Fitting a nanobody to the loops of nuclear receptor 2C2-associated protein

A site made of loops poses a mixed chemical problem. Its greasy side chains favor burial, while its charges and exposed backbone need new partners if they are to give up water. The site considered here, on nuclear receptor 2C2-associated protein, has all of these close together. Every structure and effect on binding below is a model's informed guess, not a measurement.

Target sequence: MTSVIKDASSIRVSSVLNRDVKQFGKKYMFDDDVETCWNSDSGLPQYVILDFTEPVHVNELRIKFQGGFVGKDCQVQASNGESEFTHVTDFYPEDINSLQVFKVNDFPKGSTKVKILFAGSTDFFGRITIYKLDLLGGVS

Starting nanobody: QLQLVESGGGLVQAGGSLRLSCTASGSIYDMGWFRQGPGKEREFVAVIRWSDGSTYYVDSVKGRFTISRDNAKNTLYLQMNSLKSEDTAVYYCAADSLSELFQIYWGKGTRVTVSS

In silico complex, binder last:
Amino acid sequence: MTSVIKDASSIRVSSVLNRDVKQFGKKYMFDDDVETCWNSDSGLPQYVILDFTEPVHVNELRIKFQGGFVGKDCQVQASNGESEFTHVTDFYPEDINSLQVFKVNDFPKGSTKVKILFAGSTDFFGRITIYKLDLLGGVS
Amino acid sequence: QLQLVESGGGLVQAGGSLRLSCTASGSIYDMGWFRQGPGKEREFVAVIRWSDGSTYYVDSVKGRFTISRDNAKNTLYLQMNSLKSEDTAVYYCAADSLSELFQIYWGKGTRVTVSS
């Protein structure tokens, strides 16, 4: 079981604070720097979408938020690229700064898109701040 | 020092309307409305995103409440129509600033009472 982040052909986020990609962009979730993070803009829902050129499976989600800007009522969703995203699992982060680990069961075969949906946030303005996001599994 | 002053609360009969205002005394980014009913936790009502003006509402007020913002006056509004008794609460204006990320500023609140 290894990170599939490196296998993504593209990664998209719902929003970036003040559209300032240089300071707050998505890349800061994957740079192994504990001081840099993705900061979303306000509003709900927020999300991260990963696209893959080959099918993947995901067994585990690892995520480190900034306390106060933590997702609530969250989902992992998947698509085979030709269908709409379908629900895979719910997860419920705690409002803390430490790395949190969530198991993903019954991940659909043939999936080439993965979406992490944050339906709510502990932030009053619906912002999400993530220092690290990782998906563990493999290329099918 | 960022300060937020709400106004426009009052007593209104069910089915009626009120318009709340919130004026900010400083540099702000996002603004929104929250409310706290008797014996309840403070809950999200609506927010307007600074960057593109997108609006977001709690489901219980969709179609009845409208958030808007006058950037020239640094003022946030909440138009509340078709008021129900469950809308009775203290309504709080909230804002943040890009100069102090992660800091949320709150007004003192304005009371709204909806009589049946």

Residues are numbered sequentially along each chain, not by an antibody scheme. Each step makes one or more swaps in the incumbent, the best design so far.

What happens with glutamate in place of the binder's Leu98? The starting nanobody has no reliable placement on the target, so the leucine has no contacts to describe.

Prediction: The variant underperforms in silico. Its placement is also uncertain, leaving no structural explanation.

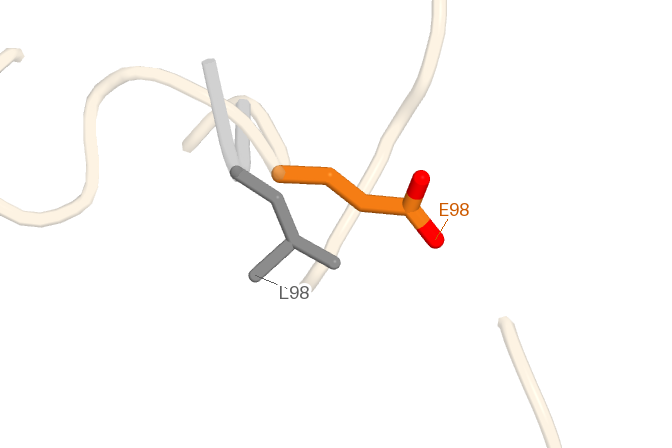
Glutamate in place of Leu98, with the old side chain gray and the new one orange; target residues, blue in close-ups, are too distant to draw here. The close-ups each come from a single predicted structure, whose polar contacts are dashed; the text follows the consensus of the predictions, so the two can differ.

What about glycine in place of Asp30, together with leucine in place of Asp96? Neither binder aspartate has an identifiable partner.

Prediction: The effect is negative. The binder still has no settled position, and the two swaps cannot be judged separately.

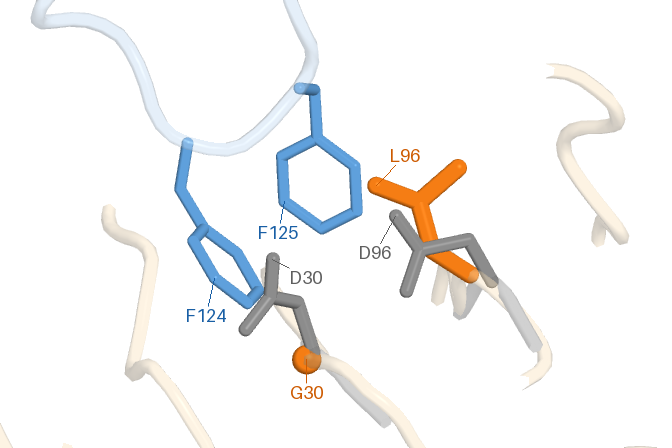
Glycine in place of Asp30 and leucine in place of Asp96, with target Phe124 and Phe125.

How does the binder fare with leucine in place of Val47? The valine's contacts are likewise unknown.

Prediction: It outperforms the start by a wide margin in silico and becomes the incumbent. The complex is now well defined, with Leu47 resting against target Ser42 and Phe125. Leucine's extra carbon probably supplies the reach to cover that aromatic ring.

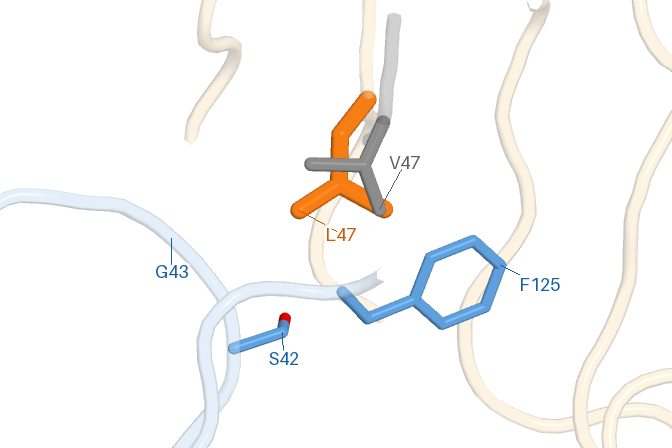
Leucine in place of Val47, with target Ser42, Gly43 and Phe125.

What does histidine do in place of Arg49? The binder's arginine lies against target Asp41 and hydrogen-bonds to the backbone of Ser42.

Prediction: The effect is strongly negative, and the model can no longer place the binder reliably. Shorter and usually neutral, histidine probably cannot reproduce arginine's contacts.

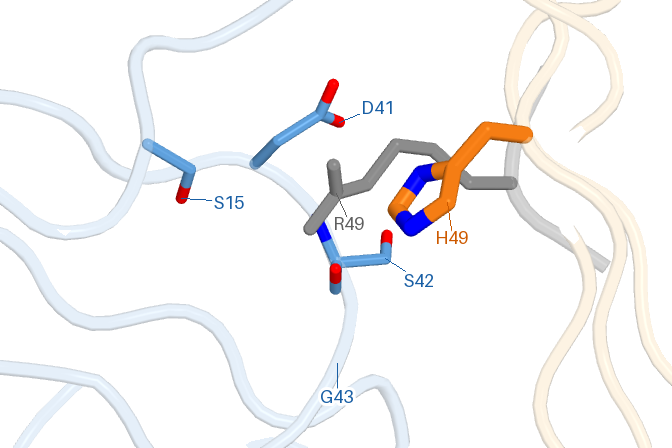
Histidine in place of Arg49, with target Ser15, Asp41, Ser42 and Gly43.

What comes of alanine in place of Tyr29? This binder tyrosine touches target Leu17 and Asn18, hydrogen-bonding to the latter's backbone.

Prediction: The swap underperforms in silico. Alanine makes no consistent contact with the target, so losing the ring and its hydroxyl is the likely cost.

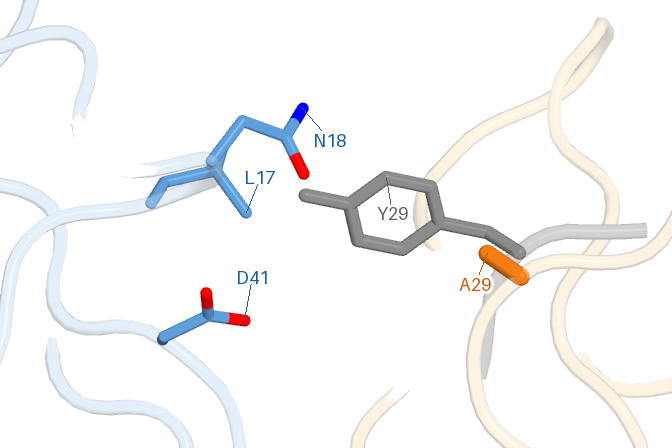
Alanine in place of Tyr29, with target Leu17, Asn18 and Asp41.

And phenylalanine in place of the binder's Tyr56, which sits against target Gly43?

Prediction: The effect is positive, and Phe56 joins Leu47 in the incumbent. The ring still meets Gly43, so the contacts do not explain the gain. Perhaps the hydroxyl was giving up water without finding a partner.

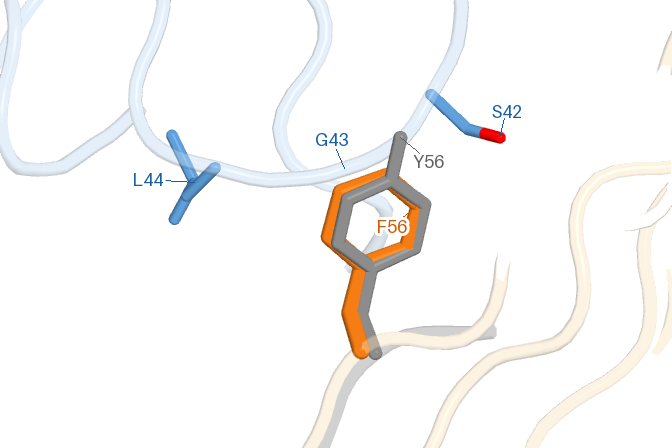
Phenylalanine in place of Tyr56, with target Ser42, Gly43 and Leu44.

How does alanine do in place of Arg49, the binder's contact with target Asp41 and the Ser42 backbone?

Prediction: It underperforms badly in silico, and the binder's position becomes uncertain. A methyl group can neither reach far nor donate a hydrogen bond, which plausibly explains the loss.

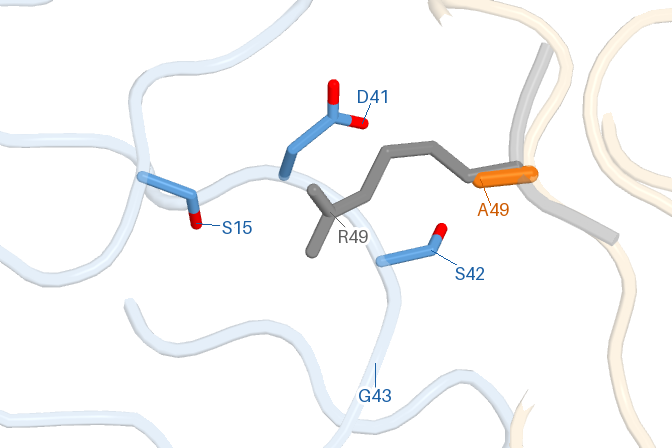
Alanine in place of Arg49, with target Ser15, Asp41, Ser42 and Gly43.

What if tyrosine stands in place of Arg49, next to the same target residues, Asp41 and Ser42?

Prediction: The effect is negative. The ring settles against target Ser42 and Gly43, and other contacts shift. Binder Tyr29 gains a hydrogen bond to target Asp41, while Leu101 and Phe102 pick up target Phe24 and Gln66, respectively. In exchange, binder Phe34 leaves target Phe125, Leu47 leaves target Ser42, and Ser51 loses its hydrogen bond to Asp41. The new packing apparently does not repay these losses and that of arginine's hydrogen bond.

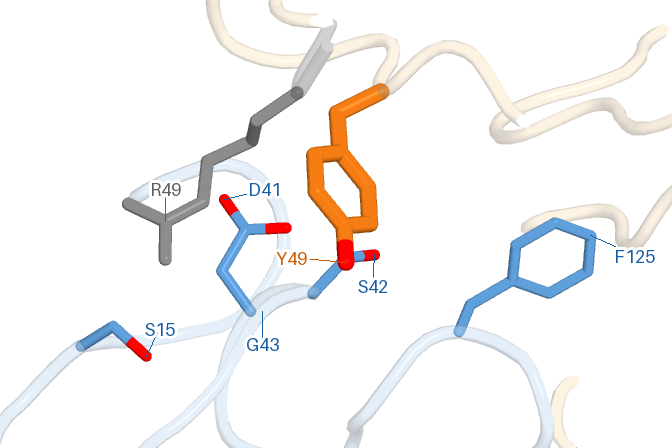
Tyrosine in place of Arg49, with target Ser15, Asp41, Ser42, Gly43 and Phe125.

With Phe56 now present, what does histidine do in place of Arg49? The arginine's target partners remain Asp41 and the Ser42 backbone.

Prediction: The effect is again strongly negative, with no dependable placement. The swap at position 56 does not seem to make arginine any less necessary.

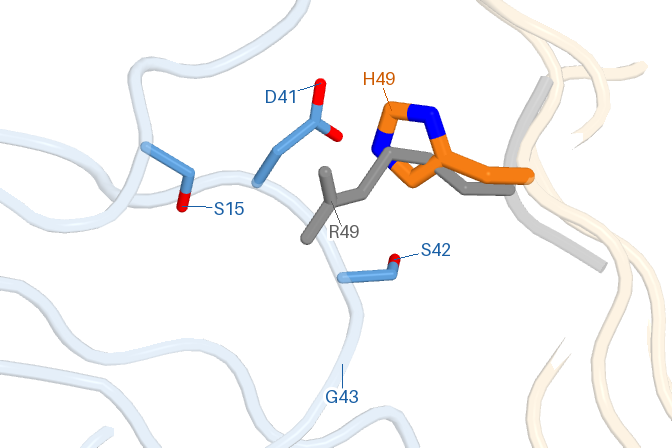
Histidine in place of Arg49, with target Ser15, Asp41, Ser42 and Gly43.

What follows from glycine in place of Arg49, removing the side chain that meets target Asp41 and Ser42?

Prediction: This step falls far short of the incumbent in silico, and the complex is poorly defined. Like alanine, glycine presumably leaves nothing to engage that loop.

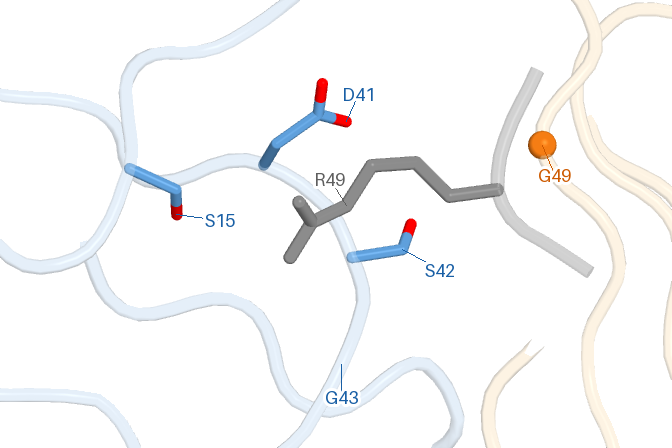
Glycine in place of Arg49, with target Ser15, Asp41, Ser42 and Gly43.

What about phenylalanine in place of Ala95, paired with glutamate in place of Phe102? The binder's alanine grazes target Phe125, and its Phe102 leans on target Phe69.

Prediction: The pair underperforms heavily in silico. Phe95 still only brushes Phe125, and Glu102 finds no stable partner. Trading an aromatic contact for a charge may be costly, as may crowding at position 95, but this step cannot separate them.

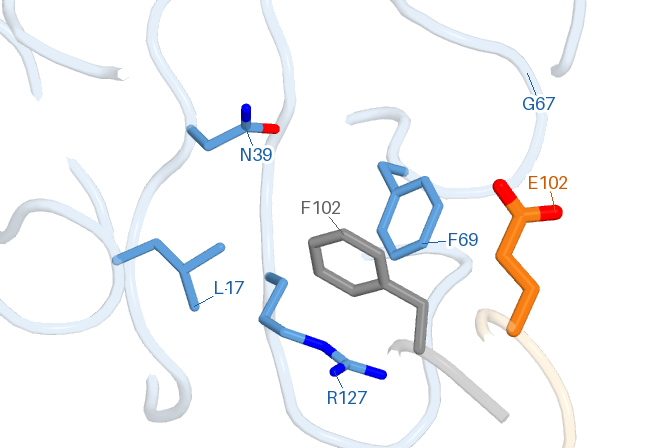
Glutamate in place of Phe102, with target Leu17, Asn39, Gly67, Phe69 and Arg127.

How does phenylalanine fare in place of Arg49, which meets target Asp41 and the Ser42 backbone?

Prediction: It underperforms in silico. Like tyrosine, it lies against target Ser42 and Gly43, with the same gains and losses elsewhere. A six-membered ring seems to offer enough packing to hold the binder in position, though it remains a poorer fit than arginine.

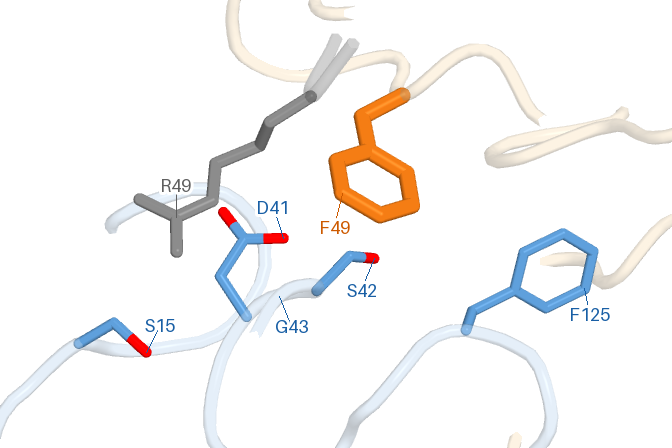
Phenylalanine in place of Arg49, with target Ser15, Asp41, Ser42, Gly43 and Phe125.

What results from valine in place of Met31 and leucine in place of Ala95? Both binder residues make only glancing contact with target Phe125.

Prediction: Together they have a negative effect. The new side chains touch Phe125 just as lightly, so the contacts offer no explanation.

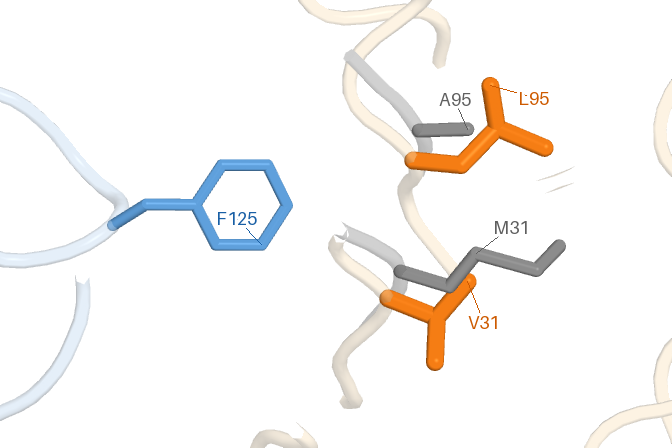
Valine in place of Met31 and leucine in place of Ala95, with target Phe125.

What about a single swap, methionine in place of Ala95, at the fringe of target Phe125?

Prediction: Methionine underperforms in silico, and the contact stays marginal. Bulk here may disturb the nanobody's own packing, which would also fit the paired steps containing phenylalanine and leucine.

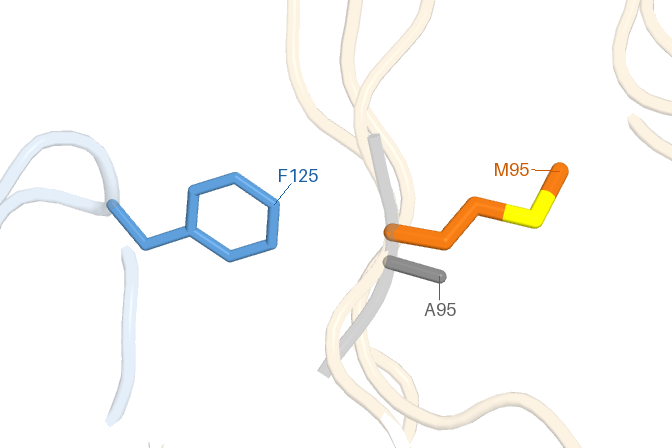
Methionine in place of Ala95, with target Phe125.

What happens with tyrosine in place of both Asp96 and Ile104? The binder's aspartate touches target Phe125 and forms a salt bridge with Arg127, while its isoleucine rests on target Phe124 and Phe125.

Prediction: The pair outperforms the incumbent in silico, and both swaps are kept. Tyr96 lies against target Phe125 and Arg127 and hydrogen-bonds to Ser42. Tyr104 spans target Asp123, Phe124 and Phe125, with hydrogen bonds to Asp123 and the Phe124 backbone. Elsewhere, binder Tyr29 gains a hydrogen bond to target Asp41 and Phe102 reaches target Gln66, while Phe34 loses touch with Phe125. Rings that both pack and hydrogen-bond plausibly outweigh the lost salt bridge, though neither swap can be credited alone.

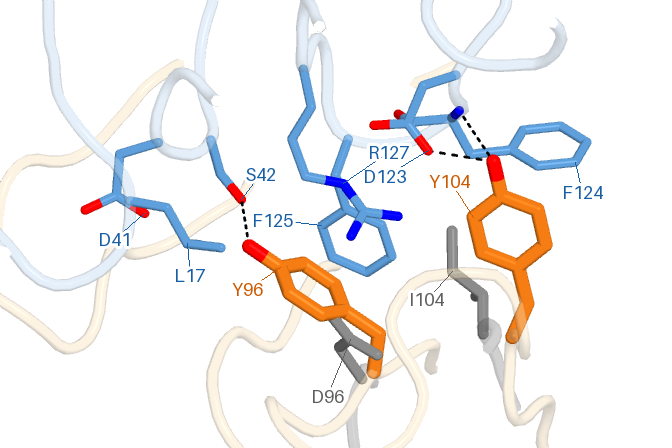
Tyrosine in place of Asp96 and Ile104, with target Leu17, Asp41, Ser42, Asp123, Phe124, Phe125 and Arg127.

The best design overall carries Leu47, Phe56, Tyr96 and Tyr104. It far outperforms the start in silico, and its interface is predicted with confidence.

Final nanobody: QLQLVESGGGLVQAGGSLRLSCTASGSIYDMGWFRQGPGKEREFVALIRWSDGSTFYVDSVKGRFTISRDNAKNTLYLQMNSLKSEDTAVYYCAAYSLSELFQYYWGKGTRVTVSS

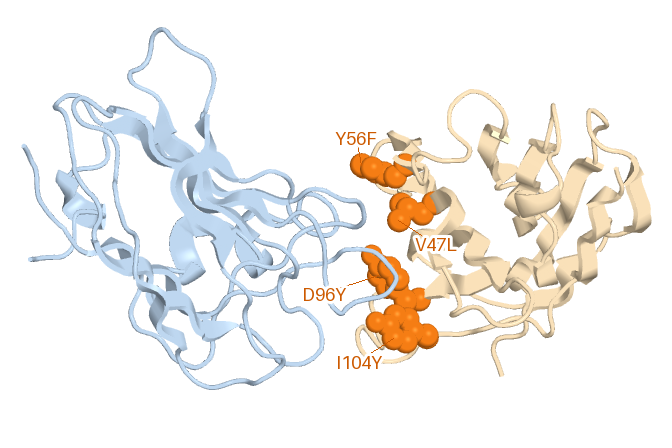
The whole final complex, with the target pale blue, the binder pale orange and side chains that differ from the start as orange spheres.

The predictions favor a binder that surrounds target Phe124 and Phe125 with hydrophobic and aromatic side chains. On the binder, leucine at 47 has the clearest support, and tyrosines at 96 and 104 jointly add packing and hydrogen bonds. Binder Phe34, Ala94 and Trp106 also line this patch, though no step tests them.

Along the target loop from Asp41 to Gly43, the model prefers arginine at binder position 49, a long hydrogen-bond donor, and phenylalanine over tyrosine at 56. Binder Tyr29 links that loop to target Leu17 and Asn18, with the binder's Leu98 and Leu101 packing nearby. An aromatic ring at 102 meets target Gln66 and Phe69.

The predictions argue against replacing Arg49, especially with histidine, alanine or glycine, against trimming Tyr29 to alanine, and against enlarging Ala95. Glutamate also looks unfavorable at 98 and 102, although the first is tested only in a binder of uncertain position and the second only alongside another swap.